User: What surface does this 64-residue minibinder cover on its target, a PqqD family protein from Bacillaceae?

The target sequence is: MDKYIRNEQYDVTTNFDNEWIILNTDRFTVTKINDIGGFCWTLLKQPQSVHTLTQAIKQEYVEVNESIEKDIHHFLSELLTLNLINYAS

The starting binder is: QPHFGIEPIEFLFSSEKDRIKAFKAIVKKILKRAENSKDAKSPKIQKAIKKLKKTIKSLEKKLQ

Predicted structure:
Amino acid sequence: MDKYIRNEQYDVTTNFDNEWIILNTDRFTVTKINDIGGFCWTLLKQPQSVHTLTQAIKQEYVEVNESIEKDIHHFLSELLTLNLINYAS
Amino acid sequence: QPHFGIEPIEFLFSSEKDRIKAFKAIVKKILKRAENSKDAKSPKIQKAIKKLKKTIKSLEKKLQ
């Protein structure tokens, strides 16, 4: 089971107006995510799997659709591509 | 149910210097939004302002 963790050196994060903004100062990119993405981003300070993120989201939010695990997998894949997270081992 | 709303902003420039300039410009806009926010005096926003100013200073050093 794959686990993921934030790249700590890209931890310039700000949140206002219900918008999370992550700066990658090595690639000079700006990434915006919504509140649910930001919730996951906070948890990724520690190693997380698709399963642990799914359980955390289900505990925090009242209604979660059936595709949430697939959506989390997609989200993590995008963060990997952007070099914002790595595999944790 | 909600999407994660991920929206990356990447700069397509021929030089690293031009990428740094464009990135700095966006960071400056974010800093201005934080300074003009209703909660600008809160510890959370002040921490963000401090980090943004530090980032801008680092970027200016890279351009010189």

Expert: It covers two adjoining patches. The binder's N-terminal loop lies against a largely hydrophobic, helical patch around target Ile36 and Phe75. A short binder strand pairs with the target's backbone at Val30 and Lys32, and the binder's helices cover a sheet and loop bearing target Phe16, Leu23 and Phe28. All structures and binding effects here are computed, not measured. Each step tests swaps in the binder against the baseline, the best design so far.

User: Binder Ile6 rests against target Thr31, Ile33, Phe75, Glu78 and Leu79. What's the binding outcome of methionine in place of Ile6?

Expert: A predicted improvement, so Met6 enters the baseline. It keeps those partners and adds target Leu82. Its longer, flexible side chain probably follows this greasy surface better than branched isoleucine does.

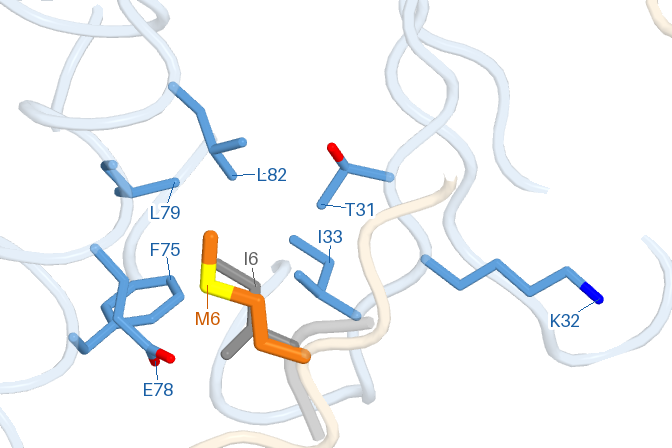
Methionine in place of Ile6 near target Ile33, Phe75 and Leu82, with the old side chain gray, the new one orange and target residues blue. Each close-up shows one of several predicted models, with close polar atoms joined by dashes; only those that persist from model to model count as bonds in the text.

User: I'm tempted to drop phenylalanine in place of Glu10, leucine in place of Ile26 and isoleucine in place of Val27. Glu10 grazes target Thr29 and Leu82, Ile26 grazes target Val30, and Val27 contacts target Leu23. Would I miss a better binder?

Expert: No, predicted binding is about the same, and the baseline stands. Phe10 and Leu26 sit more firmly against their partners, and Ile27 keeps target Leu23. Extra contact evidently need not bring a gain.

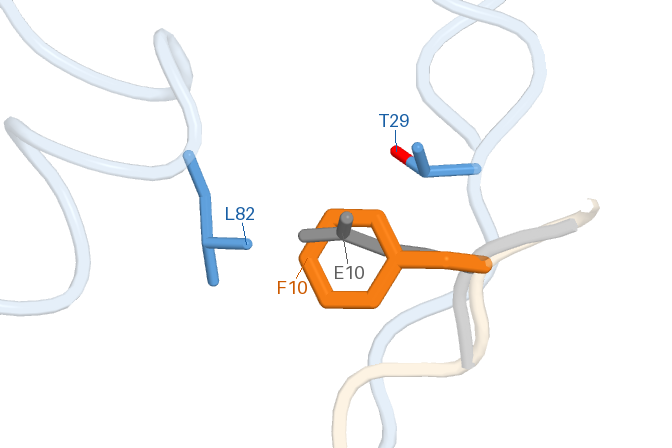
Phenylalanine in place of Glu10, beside target Thr29 and Leu82.

User: Do histidine in place of Phe4, lysine in place of Gly5 and tyrosine in place of Phe23 help or hinder? Phe4 nestles among target Ile36, Gly37, Ile57, Asp71, Ile72 and Phe75. Gly5 skims target Lys32 to Asn34, and Phe23 covers target Leu23 and Phe28 to Val30.

Expert: They are a large predicted hindrance, leaving no reliable placement for the binder. Adding polarity at two hydrophobic sites may be responsible, though no swap is isolated.

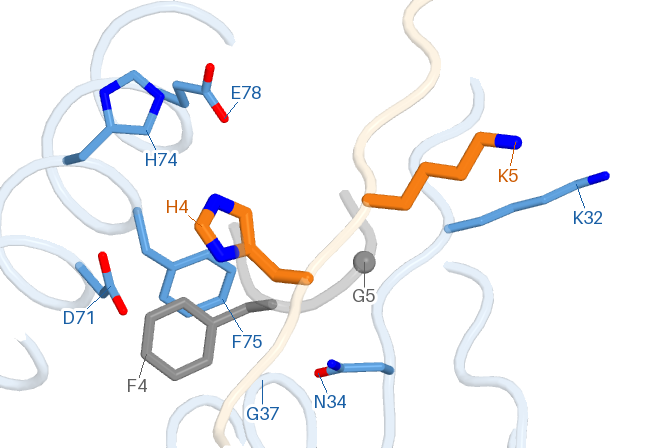
Histidine in place of Phe4 and lysine in place of Gly5, near target Lys32, Asn34 and Phe75.

User: The binder's own Lys32, in its first helix, has no lasting target contact. What affinity change is expected with alanine in place of Lys32?

Expert: None to speak of is expected, so the baseline stays. Alanine also makes no stable contact, suggesting that this position contributes little.

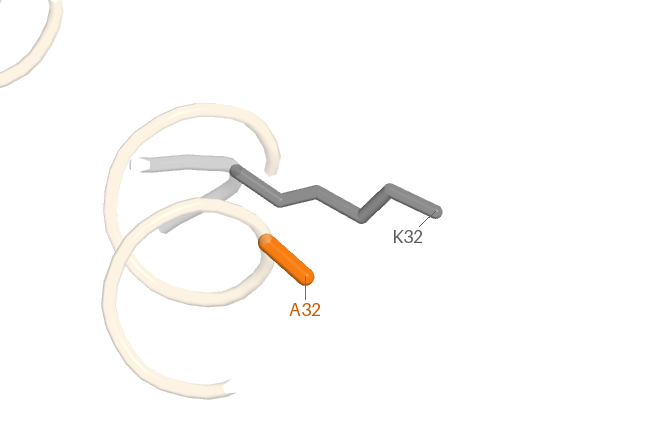
Alanine in place of binder Lys32, with no target residue close enough to draw.

User: Besides filling its pocket, Phe4 makes a backbone hydrogen bond with target Asn34. Where does valine in place of Phe4 stand against the baseline?

Expert: Behind it in predicted binding. Valine keeps target Ile36, Asp71 and Phe75 but loses Gly37, Ile57 and Ile72, and the backbone bond passes to binder Gly5. Valine is probably too small for the pocket.

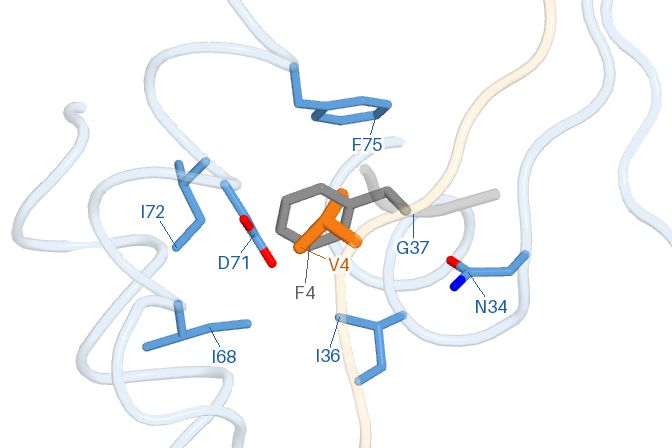
Valine in place of Phe4, among target Ile36, Ile72 and Phe75.

User: What comes of histidine in place of Met6, arginine in place of Phe23 and alanine in place of Val27? Met6 lies against target Ile33 and Phe75, among others, while Phe23 and Val27 share target Leu23.

Expert: A large predicted reduction, with no trustworthy bound arrangement. Both patches lose hydrophobic side chains at once, a plausible cause, but the blame can't be divided.

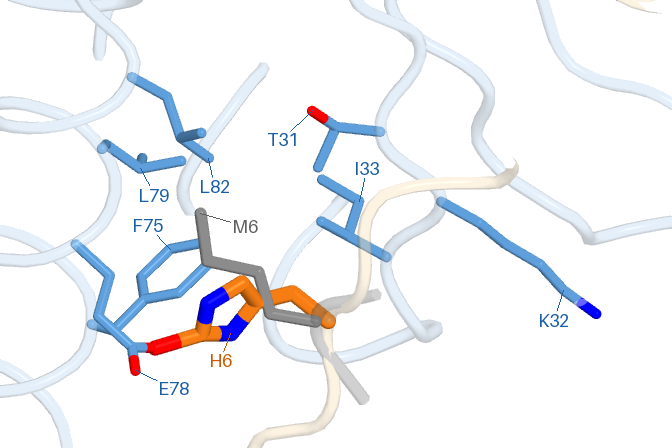
Histidine in place of Met6, near target Ile33, Phe75 and Leu79.

User: Ile30, in the binder's first helix, contacts target Phe16 and Ile21. If I skip threonine in place of Ile30, do I miss a better binder?

Expert: No, predicted binding declines sharply. Threonine keeps target Phe16 but loses Ile21, and binder Lys44 lets go of target Asn15. A smaller, more polar residue may cover this spot less well, at least in this baseline.

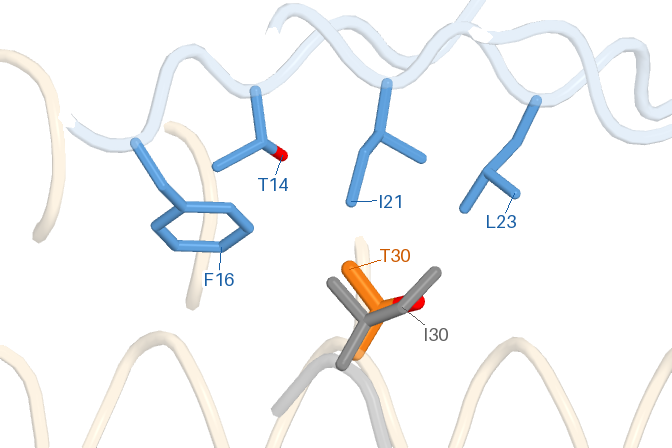
Threonine in place of Ile30, near target Phe16 and Ile21.

User: What's your verdict on methionine in place of Phe4, aspartate in place of Met6 and tryptophan in place of Ala34? The first two old residues occupy the helical patch around target Phe75, and Ala34 meets target Phe16.

Expert: A severe predicted hindrance, and the binder's position becomes uncertain. Aspartate would put a negative charge among greasy residues and near target Glu78, while tryptophan might crowd target Phe16. Any of the swaps could contribute.

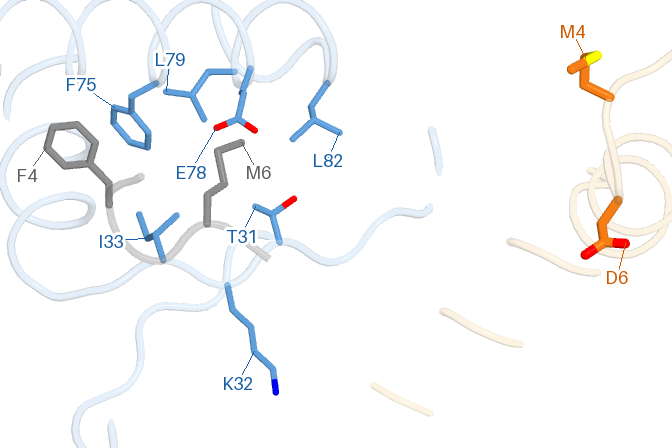
Methionine in place of Phe4 and aspartate in place of Met6, laid onto the earlier pose near target Ile33, Phe75 and Glu78.

User: What affinity change is expected from threonine in place of Pro8, glutamate in place of Ile9 and threonine in place of Ile30 together? In the binder's strand, Pro8 touches target Leu82, and Ile9 meets target Val30 by side chain and backbone. Ile30 contacts target Phe16 and Ile21.

Expert: A predicted increase, and all three join the baseline. Thr8 keeps target Leu82 and adds a hydrogen bond to target Thr31. Glu9 retains only the backbone bond, while binder Phe11 now covers target Val30. Thr30 again lacks target Ile21, and Met6 loses target Leu82. Since Thr30 fares badly alone, the strand swaps probably compensate, perhaps because threonine suits a strand better than proline.

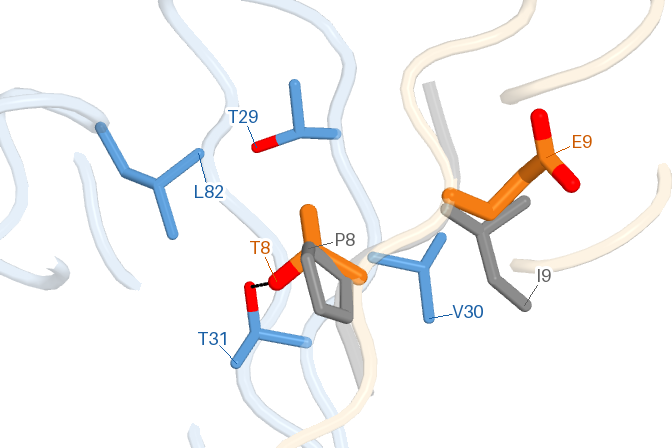
Threonine in place of Pro8 and glutamate in place of Ile9, beside target Val30, Thr31 and Leu82.

User: Where do asparagine in place of His3, proline in place of Phe11 and arginine in place of Lys17 leave us? His3 hydrogen-bonds to target Asn34 and Asp71 and touches Ile68. Phe11 covers target Val30, and Lys17 has no regular partner.

Expert: Behind the baseline, as predicted. Asn3 only brushes target His74, Phe75 and Glu78, Pro11 only brushes target Phe28, and Arg17 stays unengaged. The lost contacts of His3 or Phe11 could explain it.

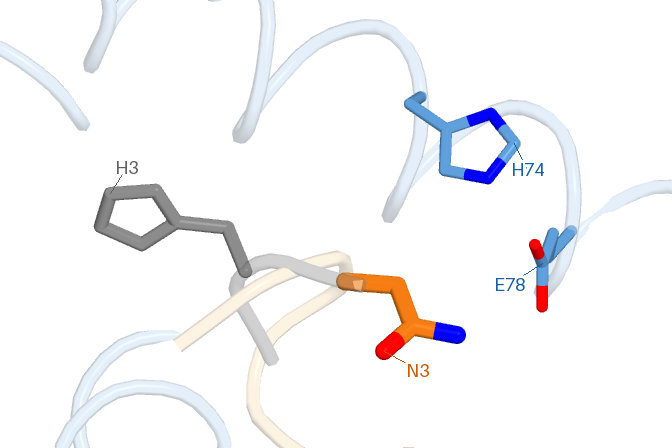
Asparagine in place of His3 near target His74 and Glu78, with the old binder laid onto the new pose.

User: What's the outcome of valine in place of Glu10, arginine in place of Lys44 and valine in place of Thr55? Glu10 now rests on target Thr29, Lys44 grazes target Asn15, and Thr55 grazes target Val12 and Thr25.

Expert: A large predicted reduction. Arg44 hydrogen-bonds to target Asn15 and Val55 presses on target Thr25, but Val10 loses its partner, and Phe4 loses its backbone bond to target Asn34. Those losses may outweigh the gains.

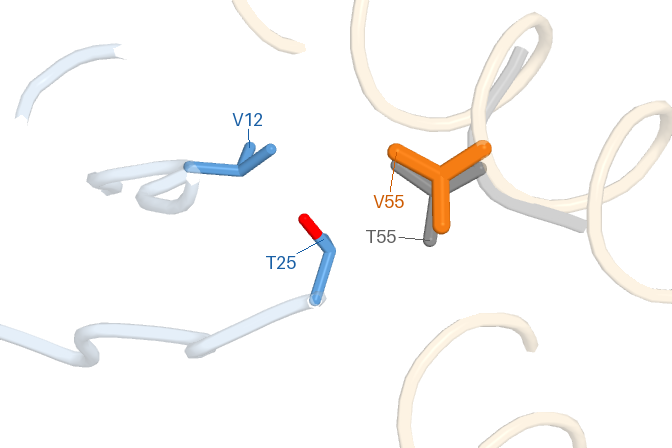
Valine in place of Thr55, near target Val12 and Thr25.

User: Would I miss anything by dropping glutamate in place of Gln1, glutamine in place of Arg33 and proline in place of Lys62? Gln1 touches target His74, Arg33 lies on target Phe16 and forms a salt bridge with target Glu19, and Lys62 touches target Phe28.

Expert: No, predicted binding falls steeply. Glu1 and Pro62 lose their contacts, and neutral Gln33 keeps target Phe16 without the salt bridge. Proline may also disrupt the end of the helix, so several causes are plausible.

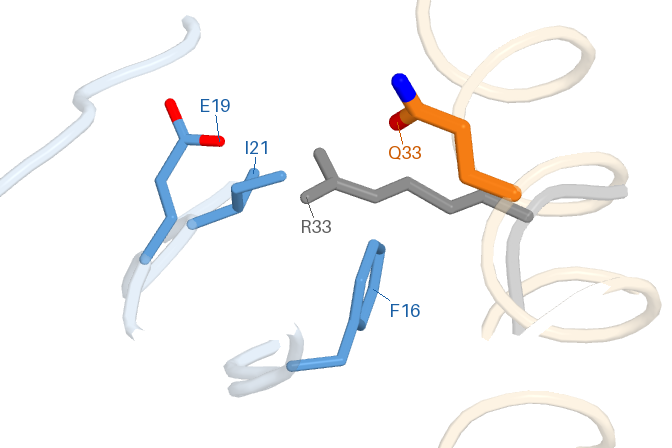
Glutamine in place of Arg33, near target Phe16 and Glu19.

User: Ile45, in the binder's second helix, only skims target Asn15. Is threonine in place of Ile45 a help, a hindrance or neither?

Expert: A large predicted hindrance. Thr45 has no lasting target contact, and binder Lys62 leaves target Phe28. These small changes hardly explain the drop; isoleucine may support the binder's own fold.

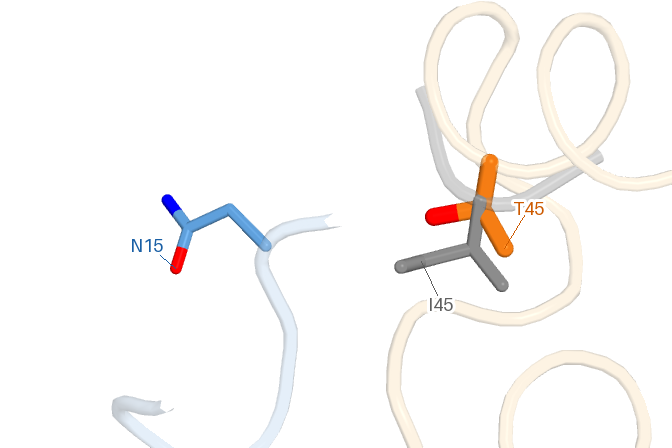
Threonine in place of Ile45, near target Asn15.

User: Thr55 lightly touches target Val12 and Thr25. What is expected of valine in place of Thr55 by itself?

Expert: A large decrease in predicted affinity. Valine contacts target Val12, Leu23 and Thr25, while binder Phe11 loses target Val30. The contacts don't readily explain the result, but this swap could account for the earlier decline with Val55.

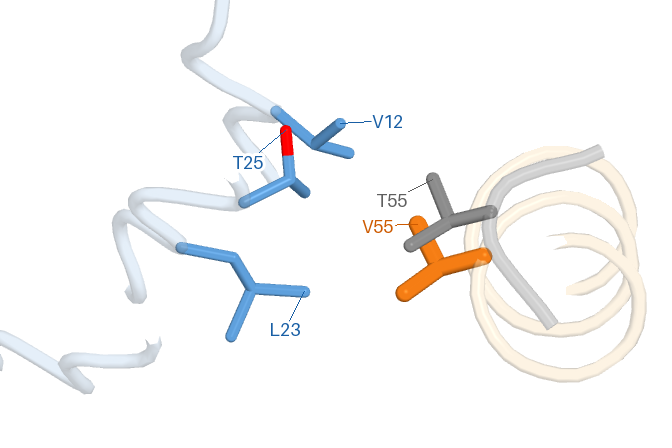
Valine in place of Thr55, among target Val12, Leu23 and Thr25.

User: Where do glycine in place of His3, arginine in place of Phe4 and serine in place of Glu9 stand? His3 bonds to target Asn34 and Asp71, Phe4 fills the pocket by target Ile36, and Glu9 pairs with the backbone of target Val30.

Expert: Far behind the baseline in the predictions. Ser9 preserves the pairing, but Gly3 makes only glancing contact and Arg4 keeps just a backbone bond to target Asn34. The vacated pocket is a likely cost, since a charged side chain suits it poorly.

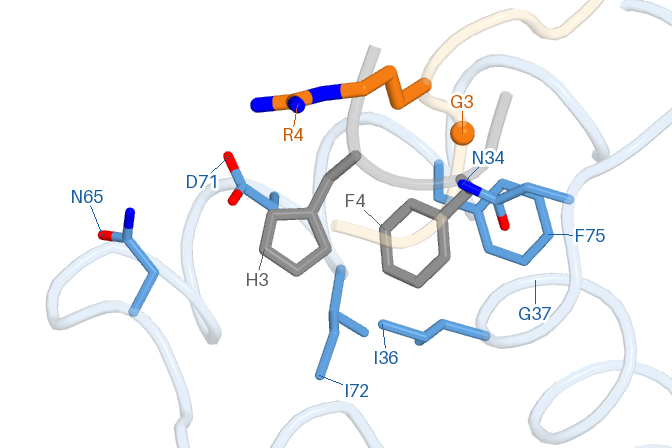
Arginine in place of Phe4 and glycine in place of His3, near target Asn34, Ile36 and Phe75.

User: What results from valine in place of Glu7, leucine in place of Ile26 and glutamine in place of Lys44? Glu7 pairs with the backbone of target Lys32, Ile26 now contacts target Val30, and Lys44 grazes target Asn15.

Expert: A large predicted reduction. Val7 and Leu26 keep their contacts, while Gln44 has none that persists, Phe11 loses target Val30 and Thr30 trades target Phe16 for Ile21. Binder Arg33 sits near the like-charged target Lys32, which Glu7 may have helped offset, though that is unproven.

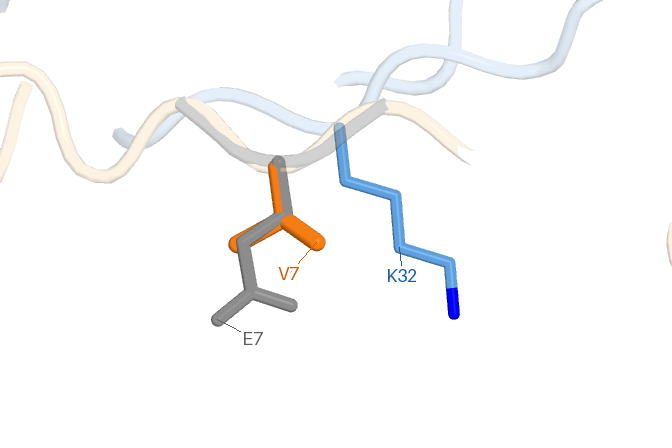
Valine in place of Glu7, beside target Lys32.

User: Can I drop leucine in place of Met6, tyrosine in place of Phe23 and phenylalanine in place of Leu52 without missing a better binder? Met6 spans target Thr31, Ile33, Phe75, Glu78 and Leu79. Phe23 covers target Leu23 to Thr25 and Phe28 to Val30, and Leu52 touches target Val12.

Expert: You can, as predicted binding is much weaker. Leu6 retains only target Ile33 and Phe75. Tyr23 hydrogen-bonds to target Thr25 and Thr29 but loses Leu23 and Asn24, and Phe52 adds target Phe16 and Leu23. The new contacts may not repay the lost packing.

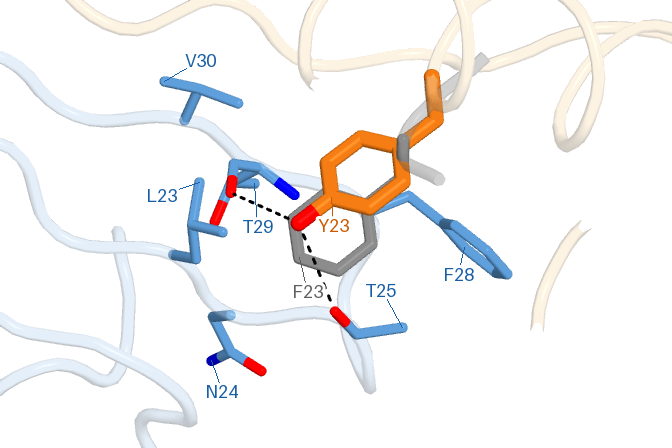
Tyrosine in place of Phe23, near target Leu23, Thr25 and Thr29.

User: How do you judge phenylalanine in place of Pro2, phenylalanine in place of Arg33 and arginine in place of Lys62? Pro2 skims target Asn34, Arg33 engages target Phe16 and Glu19, and Lys62 contacts target Phe28.

Expert: As a large predicted hindrance. Phe2 reaches target Ile36, Ile57, Ile68 and Asp71, but Phe33 keeps only target Phe16, and Arg62 merely brushes target Thr25 and Phe28. The missing salt bridge is again one suspect among several.

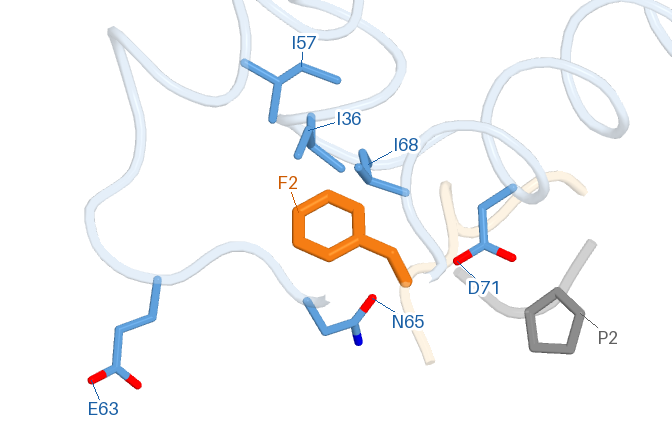
Phenylalanine in place of Pro2 near target Ile36, Ile57 and Ile68, with the old binder laid onto the new pose.

User: What affinity change is expected from tryptophan in place of Gly5, methionine in place of Val27 and isoleucine in place of Ser37? Gly5 skims target Lys32 to Asn34, Val27 contacts target Leu23, and Ser37 grazes target Phe16.

Expert: A large predicted decrease. All three new residues lie against those same partners, but Trp5 takes over Phe4's backbone bond with target Asn34, Phe11 loses target Val30 and Leu52 loses target Val12. The added bulk may shift the binder out of its fit.

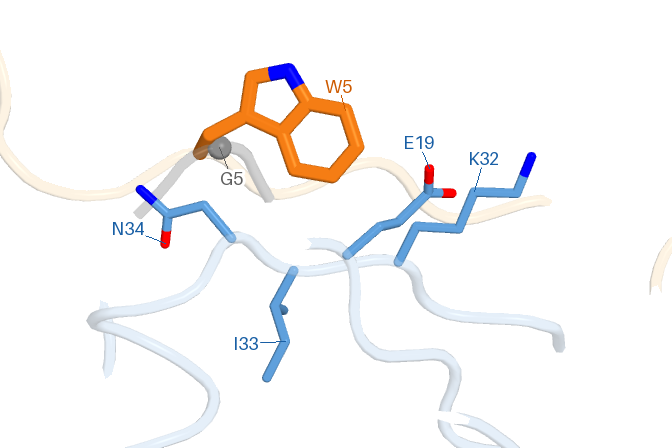
Tryptophan in place of Gly5, beside target Lys32, Ile33 and Asn34.

User: Which design comes out best overall?

Expert: The one with methionine in place of Ile6, threonine in place of Pro8, glutamate in place of Ile9 and threonine in place of Ile30. It is predicted to bind far better than the start, with a confidently modelled interface.

Its sequence is: QPHFGMETEEFLFSSEKDRIKAFKAIVKKTLKRAENSKDAKSPKIQKAIKKLKKTIKSLEKKLQ

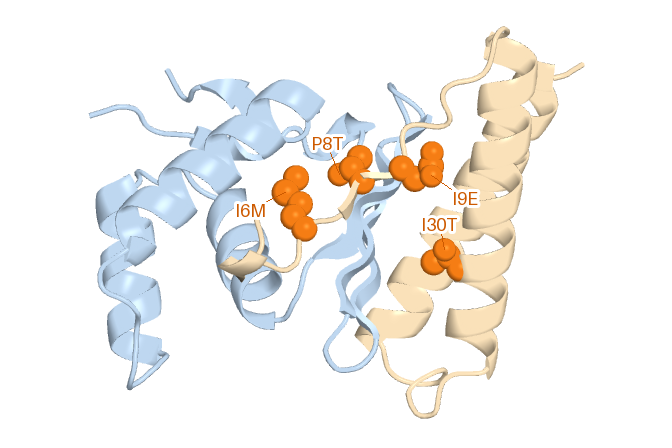
The whole final complex, with the target pale blue, the binder pale orange and side chains that differ from the start as orange spheres.

User: So what does this target want from a binder?

Expert: On the helical patch, the predictions favor a large hydrophobic ring at binder position 4 and flexible methionine at 6, with His3 bonding to target Asp71. They favor a strand paired with target Val30 and Lys32, with Thr8 bonding to target Thr31 and Phe11 covering target Val30. Over the sheet, the best design uses Phe23 against target Leu23 and Phe28, and positively charged Arg33 opposite target Glu19. The evidence for positions 4 and 6 includes single swaps, whereas the rest comes from contacts and combined swaps.

The predictions argue against shrinking Phe4 and, less directly, against polar or charged residues at binder positions 4, 6 and 23. They also disfavor Thr45, Val55, and Thr30 without the accompanying strand swaps. Adding hydrophobic contact around these anchors is not enough by itself to improve predicted binding.